Q: Which surface of the target does the binder cover? The target is small ribosomal subunit protein bS6 from Clostridioides difficile, and the binder is a nanobody.

Target sequence: MRNYELVYVVKPNSDEEVREAILNKVKEVVATDGEIVKVDTWGTKKLAYPIAKFTEGFYVLVNFKSAVDVPKEIDRNLKINENVIRHMIVVA

Starting nanobody: QLQLVESGGGLVQAGGSMRLSCAASGSVSNYRMGWHRQAPGKQRELVAAIFLDITDYDDSVKGRFTISRDNTKNTVYLQMNSLKVEDTAVYYCARYAGYYSPADYWGQGTQVTVSS

Predicted starting complex, target first:
Amino acid sequence: MRNYELVYVVKPNSDEEVREAILNKVKEVVATDGEIVKVDTWGTKKLAYPIAKFTEGFYVLVNFKSAVDVPKEIDRNLKINENVIRHMIVVA
Amino acid sequence: QLQLVESGGGLVQAGGSMRLSCAASGSVSNYRMGWHRQAPGKQRELVAAIFLDITDYDDSVKGRFTISRDNTKNTVYLQMNSLKVEDTAVYYCARYAGYYSPADYWGQGTQVTVSS
Repeated sequence: MRNYELVYVVKPNSDEEVREAILNKVKEVVATDGEIVKVDTWGTKKLAYPIAKFTEGFYVLVNFKSAVDVPKEIDRNLKINENVIRHMIVVA
Repeated sequence: QLQLVESGGGLVQAGGSMRLSCAASGSVSNYRMGWHRQAPGKQRELVAAIFLDITDYDDSVKGRFTISRDNTKNTVYLQMNSLKVEDTAVYYCARYAGYYSPADYWGQGTQVTVSS
């Protein structure tokens, strides 16, 4: 098991239902072979530079520990979600 | 291997201003970056850090120091205003692997000396 940090950014002004669905999907994938350590919801923040015309985004930081395949599955799920404009996973 | 090079340090009178630069040899836009300082006989301490538009400051420098970055130049800045003798230290640029992770790359440091 390794410790990971995920940061993902959701389109600004996204509905709470959309935000909850994304977080729940992350939790579901982690639960297959790991556990959530901490979730920090940072809310809407100004981007360092625009992404697809957005100048802001809704930031969530997730600390988790899991098997090495879990971050790969999270990456795959977030890449195809049209409401996620950016994400990054690092080994903590 | 990433290299971090600080510049802009020197001698300044109390009440003055100075801007430090940290040039990175590669992209750091996706990383938390920070400035630490080490005064003579003291432990190195975090002064300011930046991740995207999220900034964090030590209480001793809030309102006087501003961290910023230019991702097109892979450069992080520390604007220091209203300098005090107590700000005298070697200032180090750092990159962090993750938001809560310790620094994994350090610069060589630049001396800042504030005279009364």

A: The site spans the target's beta strands and an adjoining loop, where hydrophobic and aromatic side chains lie among charged ones. All structures and outcomes here are computed, and none is measured. Numbering runs sequentially along each chain, with no antibody scheme. Each mutant of the nanobody is compared with the baseline, the best design up to that point.

Q: What does Y99L do in CDR3?

A: The starting design has no reliable placement on the target, so the tyrosine's partners are unknown. The mutant ranks lower. It has no reliable placement either, so contacts cannot explain the cost of trading the ring for leucine.

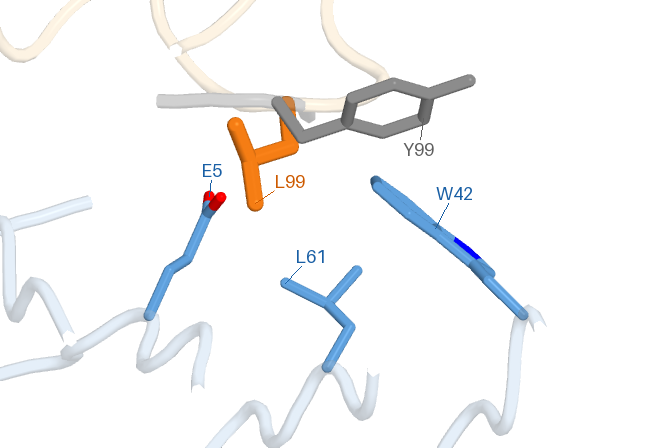
Y99L is shown with the old side chain in gray, the new one in orange, and target residues E5, W42 and L61 in blue. Here and below, any dashes link polar atoms that lie close in one sampled model; the text counts only contacts that most of the models share.

Q: And F51I, in CDR2?

A: The phenylalanine's partners are likewise unknown. The calculation disfavors isoleucine, and the starting design remains the baseline. A flat ring may suit this position better than a branched chain, but the pose is still too uncertain to show why.

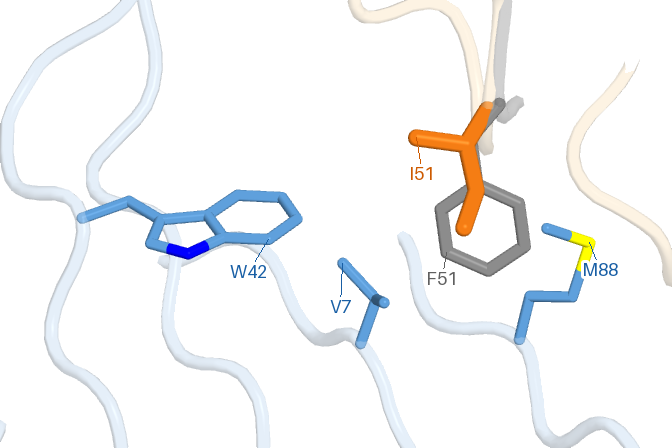
F51I is shown near target V7, W42 and M88, with the old binder laid onto the new pose.

Q: What about D53E, also in CDR2?

A: This lengthens an aspartate with no assignable contacts by one methylene. Predicted affinity is higher, and the mutant becomes the baseline. A defined pose now emerges: binder E53 rests against target L47, Y49 and I51, makes a backbone-to-backbone hydrogen bond with target A48, and forms a salt bridge with target R86. The extra reach may carry the charge past the hydrophobic loop residues to the arginine.

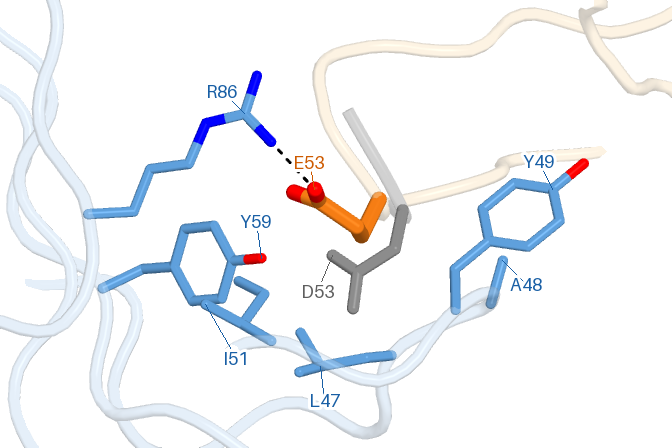
D53E is shown among target L47, A48, Y49, I51 and R86, with the old binder laid onto the new pose.

Q: How does L52E fare next door?

A: Binder L52 lies against target V7 and M88. Glutamate ranks far lower and is not kept. The model can no longer place the binder with confidence, probably because a carboxylate gives up water and gets little in return on this nonpolar patch.

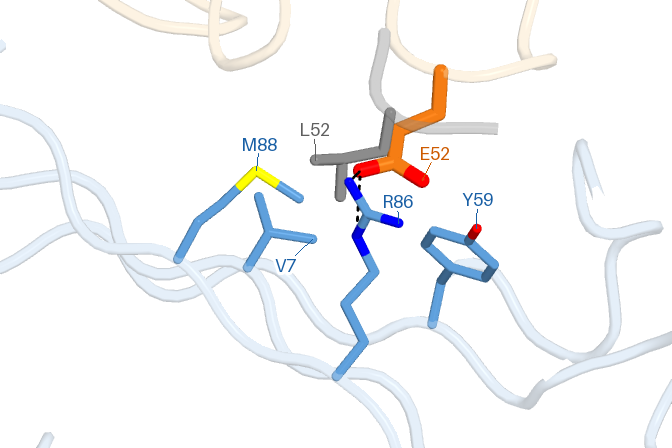
L52E is shown with target V7, Y59, R86 and M88.

Q: What happens with E53A?

A: The glutamate holds the target loop from L47 to I51 and pairs with target R86. Alanine is strongly favored by the calculation and is carried forward. The salt bridge goes, but the loop contacts and backbone hydrogen bond stay. Binder L52 also gains a backbone hydrogen bond to target Y49 and contacts with target Y59 and R86. A methyl group seems to let CDR2 settle more snugly, which may be worth more than the charge pair.

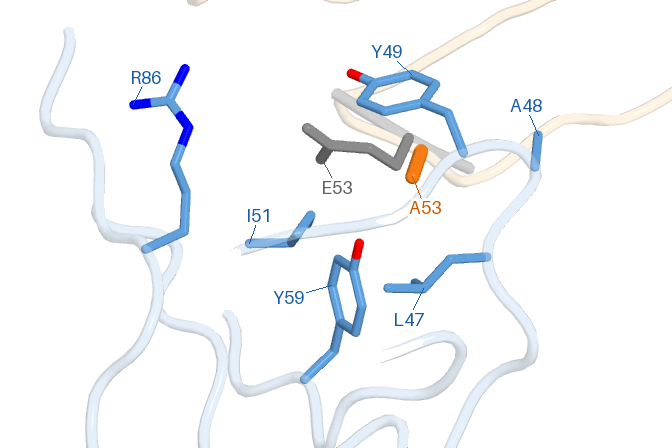
E53A is shown with target L47, A48, Y49, I51 and R86.

Q: L52I only moves a branch. Does that matter?

A: Binder L52 now touches target V7, Y59, R86 and M88, with its backbone bonded to target Y49. Isoleucine is expected to reduce affinity, so leucine stays. All those contacts persist, and binder I54 even gains one with target W42, so the contacts do not explain the result. Branching next to the backbone may make the fit less comfortable.

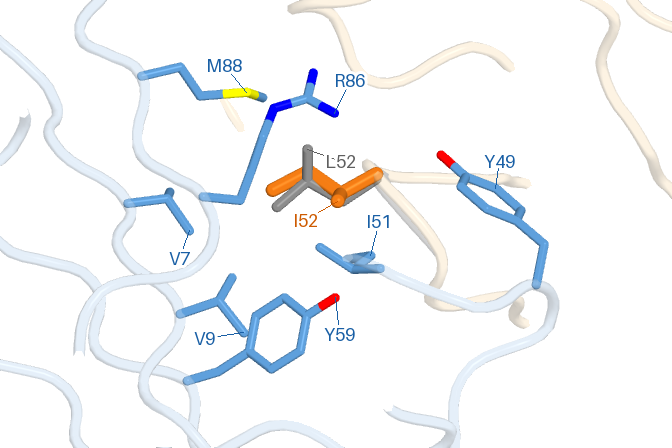
L52I is shown with target V7, Y49, Y59, R86 and M88.

Q: What does A53L do?

A: Binder A53 nestles against target L47, Y49 and I51 and bonds to the backbone of target A48. With leucine, predicted affinity is much lower. The larger residue keeps those partners, and binder Y100 gains a hydrogen bond to target W42, but binder L52 loses its backbone bond to target Y49. The added bulk plausibly nudges CDR2 out of its close fit.

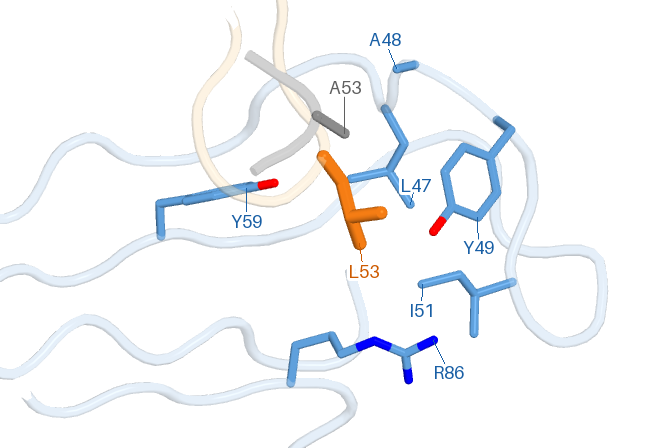
A53L is shown with target L47, A48, Y49 and I51.

Q: And L52R?

A: The leucine sits among target V7, Y59, R86 and M88. By the model, the arginine mutant is far less likely to bind, and no dependable pose remains. Both signs of charge have now fared badly here, which suggests a need for a nonpolar side chain. Repulsion from target R86 could add to arginine's cost.

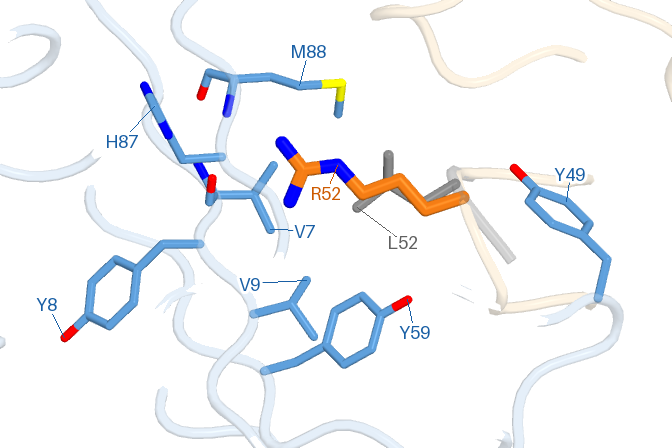
L52R is shown near target V7, V9, Y49, Y59 and M88, with the mutant laid onto the earlier design's pose.

Q: What comes of F51L?

A: In the baseline, binder F51 covers target V7, W42, L61 and M88 on the strands. Leucine ranks lower and is dropped. It still reaches target W42 and M88 but loses V7 and L61, so the ring's breadth appears to matter along with its hydrophobicity.

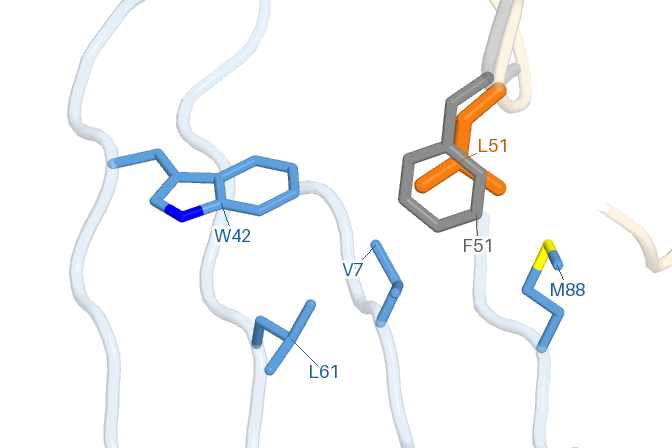
F51L is shown with target V7, W42, L61 and M88.

Q: How about G98H, in CDR3?

A: Binder G98 only grazes target E5. The calculation strongly disfavors histidine. It makes contact with target E5 and A92, and binder I54 picks up target W42, so the contacts offer no clear cause. Glycine may permit a loop shape that is strained with a bulky residue.

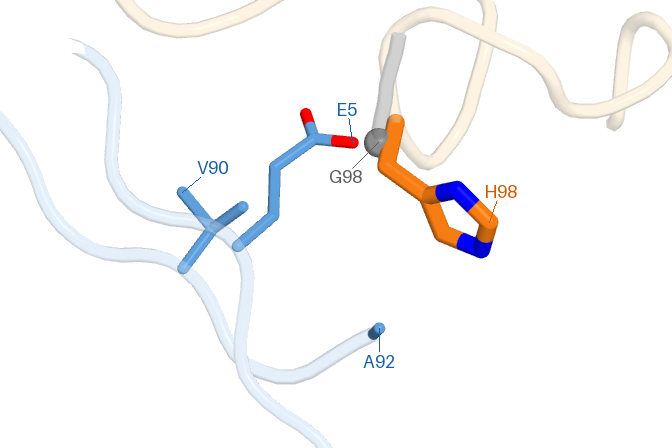
G98H is shown with target E5, V90 and A92.

Q: What does L52M do?

A: The leucine contacts target V7, Y59, R86 and M88. Methionine is expected to enhance affinity, and it joins A53 in the baseline. It trades target Y59 for V9, keeping the other partners and the backbone bond to target Y49. Binder I54 now leans on target W42, and binder Y100 hydrogen-bonds to that same tryptophan. A flexible, unbranched, nonpolar chain probably follows this surface better than leucine or isoleucine.

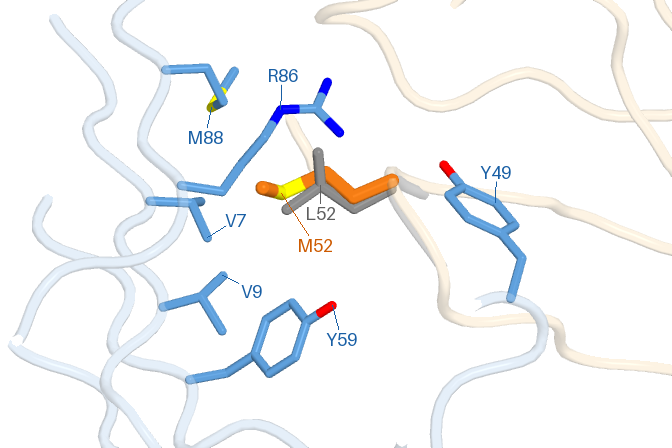
L52M is shown with target V7, V9, Y49, Y59, R86 and M88.

Q: With methionine in place, what is the effect of A53E?

A: The alanine still touches target L47, Y49 and I51 and bonds to target A48. Glutamate ranks lower, so alanine stays. The loop contacts hold and the salt bridge to target R86 returns, but binder M52 loses target V9. As before, the charge pair seems to come at the expense of the neighbor's fit.

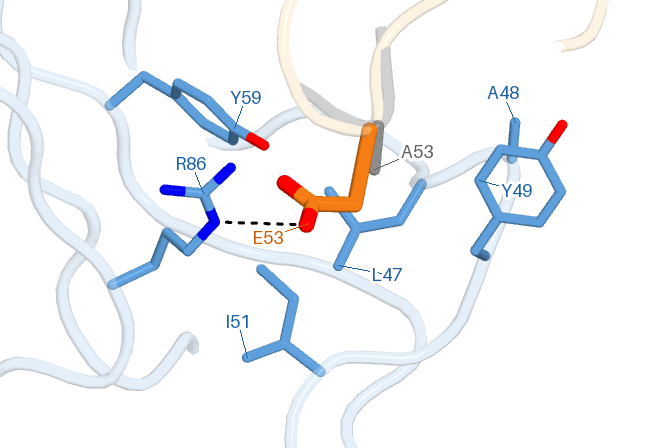
A53E is shown with target L47, A48, Y49, I51 and R86.

Q: What about Y100M, in CDR3?

A: Binder Y100 hydrogen-bonds to target D40 and W42 and rests on target L61. Predicted affinity is far lower with methionine. It keeps the L61 contact but makes neither hydrogen bond, and binder M52 loses target V9. Tyrosine's combination of a ring and a hydroxyl likely suits this partly polar spot.

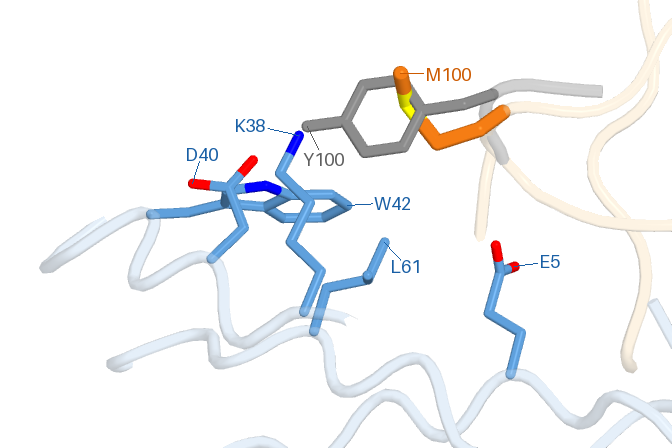
Y100M is shown with target K38, D40, W42 and L61.

Q: And Y100D?

A: This replaces the same tyrosine, with its links to target D40, W42 and L61. The mutant ranks much lower. Aspartate forms a salt bridge with target K38 in place of those links, and the pose shifts. It is probably too short to do the tyrosine's job, and target D40 may repel it.

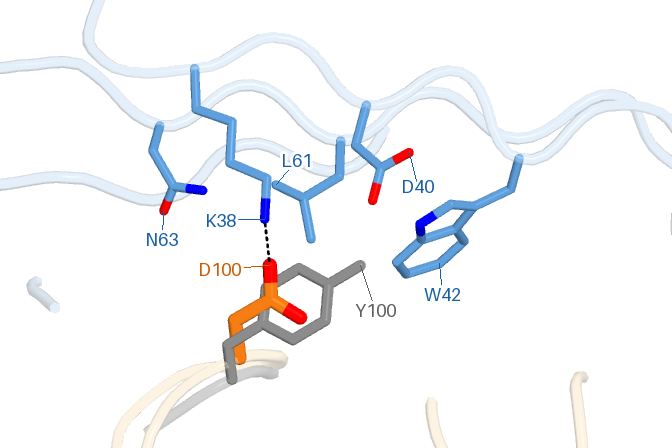
Y100D is shown with target K38, D40, W42, L61 and N63.

Q: What does N30S do in CDR1?

A: Binder N30 lies against target M88. Serine is disfavored by the calculation. It only brushes target M88 and V90, while binder F51 loses target M88 and binder M52 loses target V9. The longer asparagine may help support the hydrophobic cluster beside it.

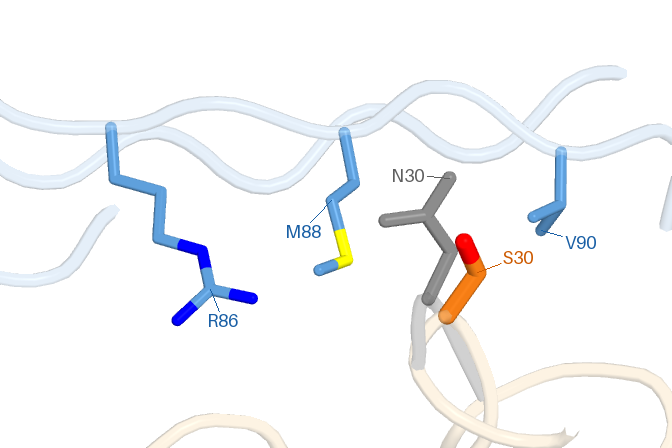
N30S is shown with target R86, M88 and V90.

Q: How does T55M fare in CDR2?

A: Binder T55 makes only glancing contact with target A48. Methionine is expected to reduce affinity sharply. It sits more fully against that alanine, so the contacts leave the drop unexplained. Threonine could be helping CDR2 hold its shape.

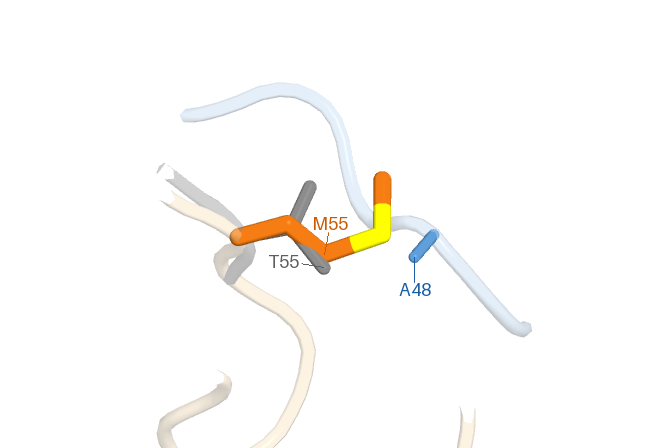
T55M is shown beside target A48.

Q: What happens with F51R?

A: In this baseline, binder F51 touches target V7, W42 and M88. Arginine makes binding much less likely, by the model. It forms a salt bridge with target E5 and keeps V7, but gives up W42 and M88, and binder M52 loses target V9. Together with the isoleucine and leucine results, this points to a preference for a broad, uncharged ring.

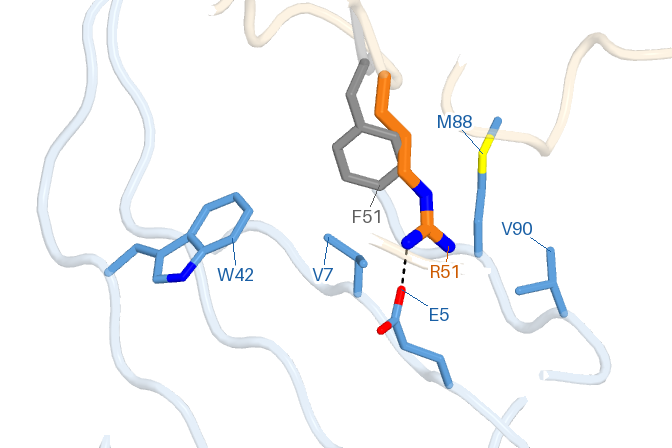
F51R is shown with target E5, V7, W42 and M88.

Q: A53S adds just a hydroxyl. What follows?

A: The alanine's methyl lies among target L47, Y49 and I51, with its backbone bonded to target A48. Serine ranks far lower. It keeps these contacts and adds a hydrogen bond to the backbone of target Y49, but the pose shifts and binder M52 loses target V9. Satisfying the hydroxyl may pull the binder away from a better overall fit.

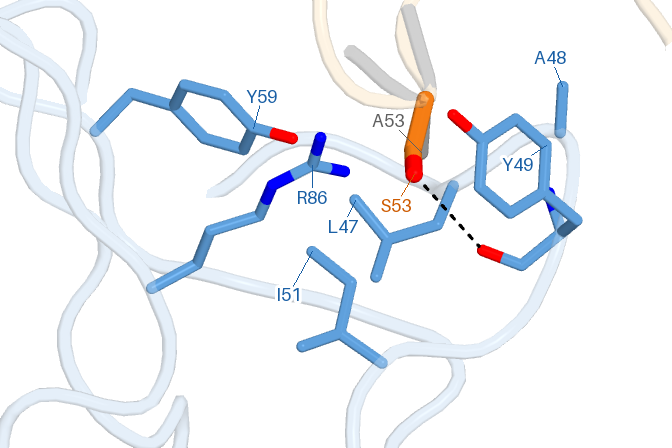
A53S is shown with target L47, A48, Y49 and I51.

Q: And A53D, which restores the starting residue?

A: It replaces the same alanine against the target loop. The calculation strongly disfavors it, and the binder's placement becomes uncertain again. Aspartate presumably holds its charge close to the hydrophobic loop residues, without glutamate's reach toward target R86.

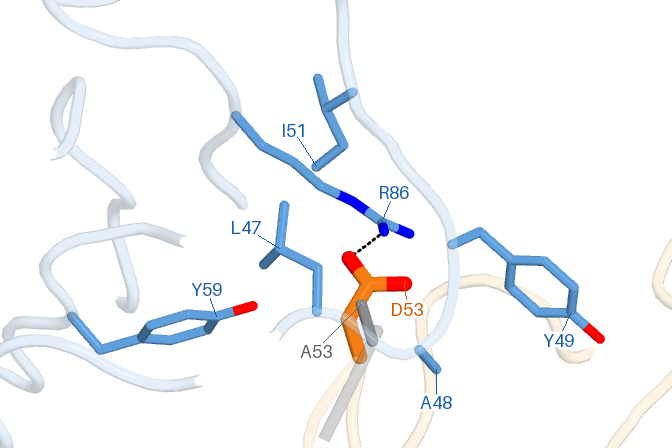
A53D is shown with target L47, A48, Y49, I51 and R86.

Q: Which design ranks highest overall?

A: It is the one carrying L52M/D53A relative to the start. It ranks far higher than the starting nanobody, although its predicted interface is only moderately confident.

Final nanobody: QLQLVESGGGLVQAGGSMRLSCAASGSVSNYRMGWHRQAPGKQRELVAAIFMAITDYDDSVKGRFTISRDNTKNTVYLQMNSLKVEDTAVYYCARYAGYYSPADYWGQGTQVTVSS

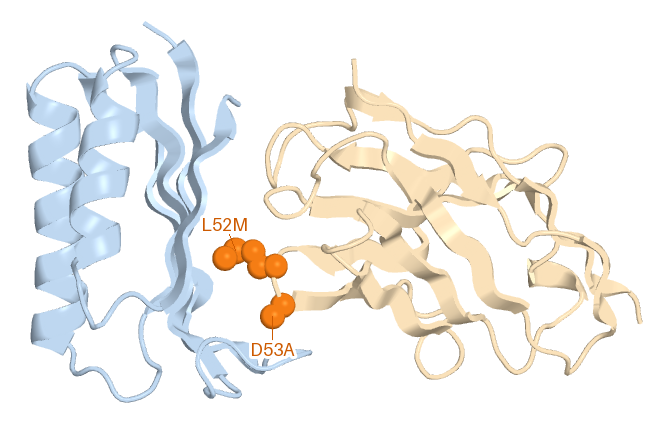
The whole final complex is shown with the target in pale blue, the binder in pale orange, and the L52M/D53A side chains as orange spheres.

Q: So what does this target want from a binder?

A: The predictions favor a nonpolar CDR2 fitted closely to the strands and loop. That means phenylalanine at binder position 51 over target V7, W42 and M88, and a flexible hydrophobic chain at binder 52, with methionine reaching target V9. At binder 53 they favor a small nonpolar residue, alanine, against target L47, Y49 and I51. Hydrogen bonds from this stretch of backbone to target A48 and Y49 accompany that fit.

In CDR3, they favor tyrosine at binder 100 for hydrogen bonds to target D40 and W42. Binder Y99 rests on target W42 and L61 and makes a backbone hydrogen bond to target E5. Binder N30, T55 and G98 each outrank the one alternative tried. Binder Y31 touches target V90, and binder I54 touches target W42, K45 and Y59, but no mutant tests either.

The predictions argue against charge at binder positions 51 to 53, bulk or a hydroxyl at 53, and loss of the rings at 51, 99 and 100. An added salt bridge or hydrogen bond is not expected to pay when it costs the hydrophobic fit around it.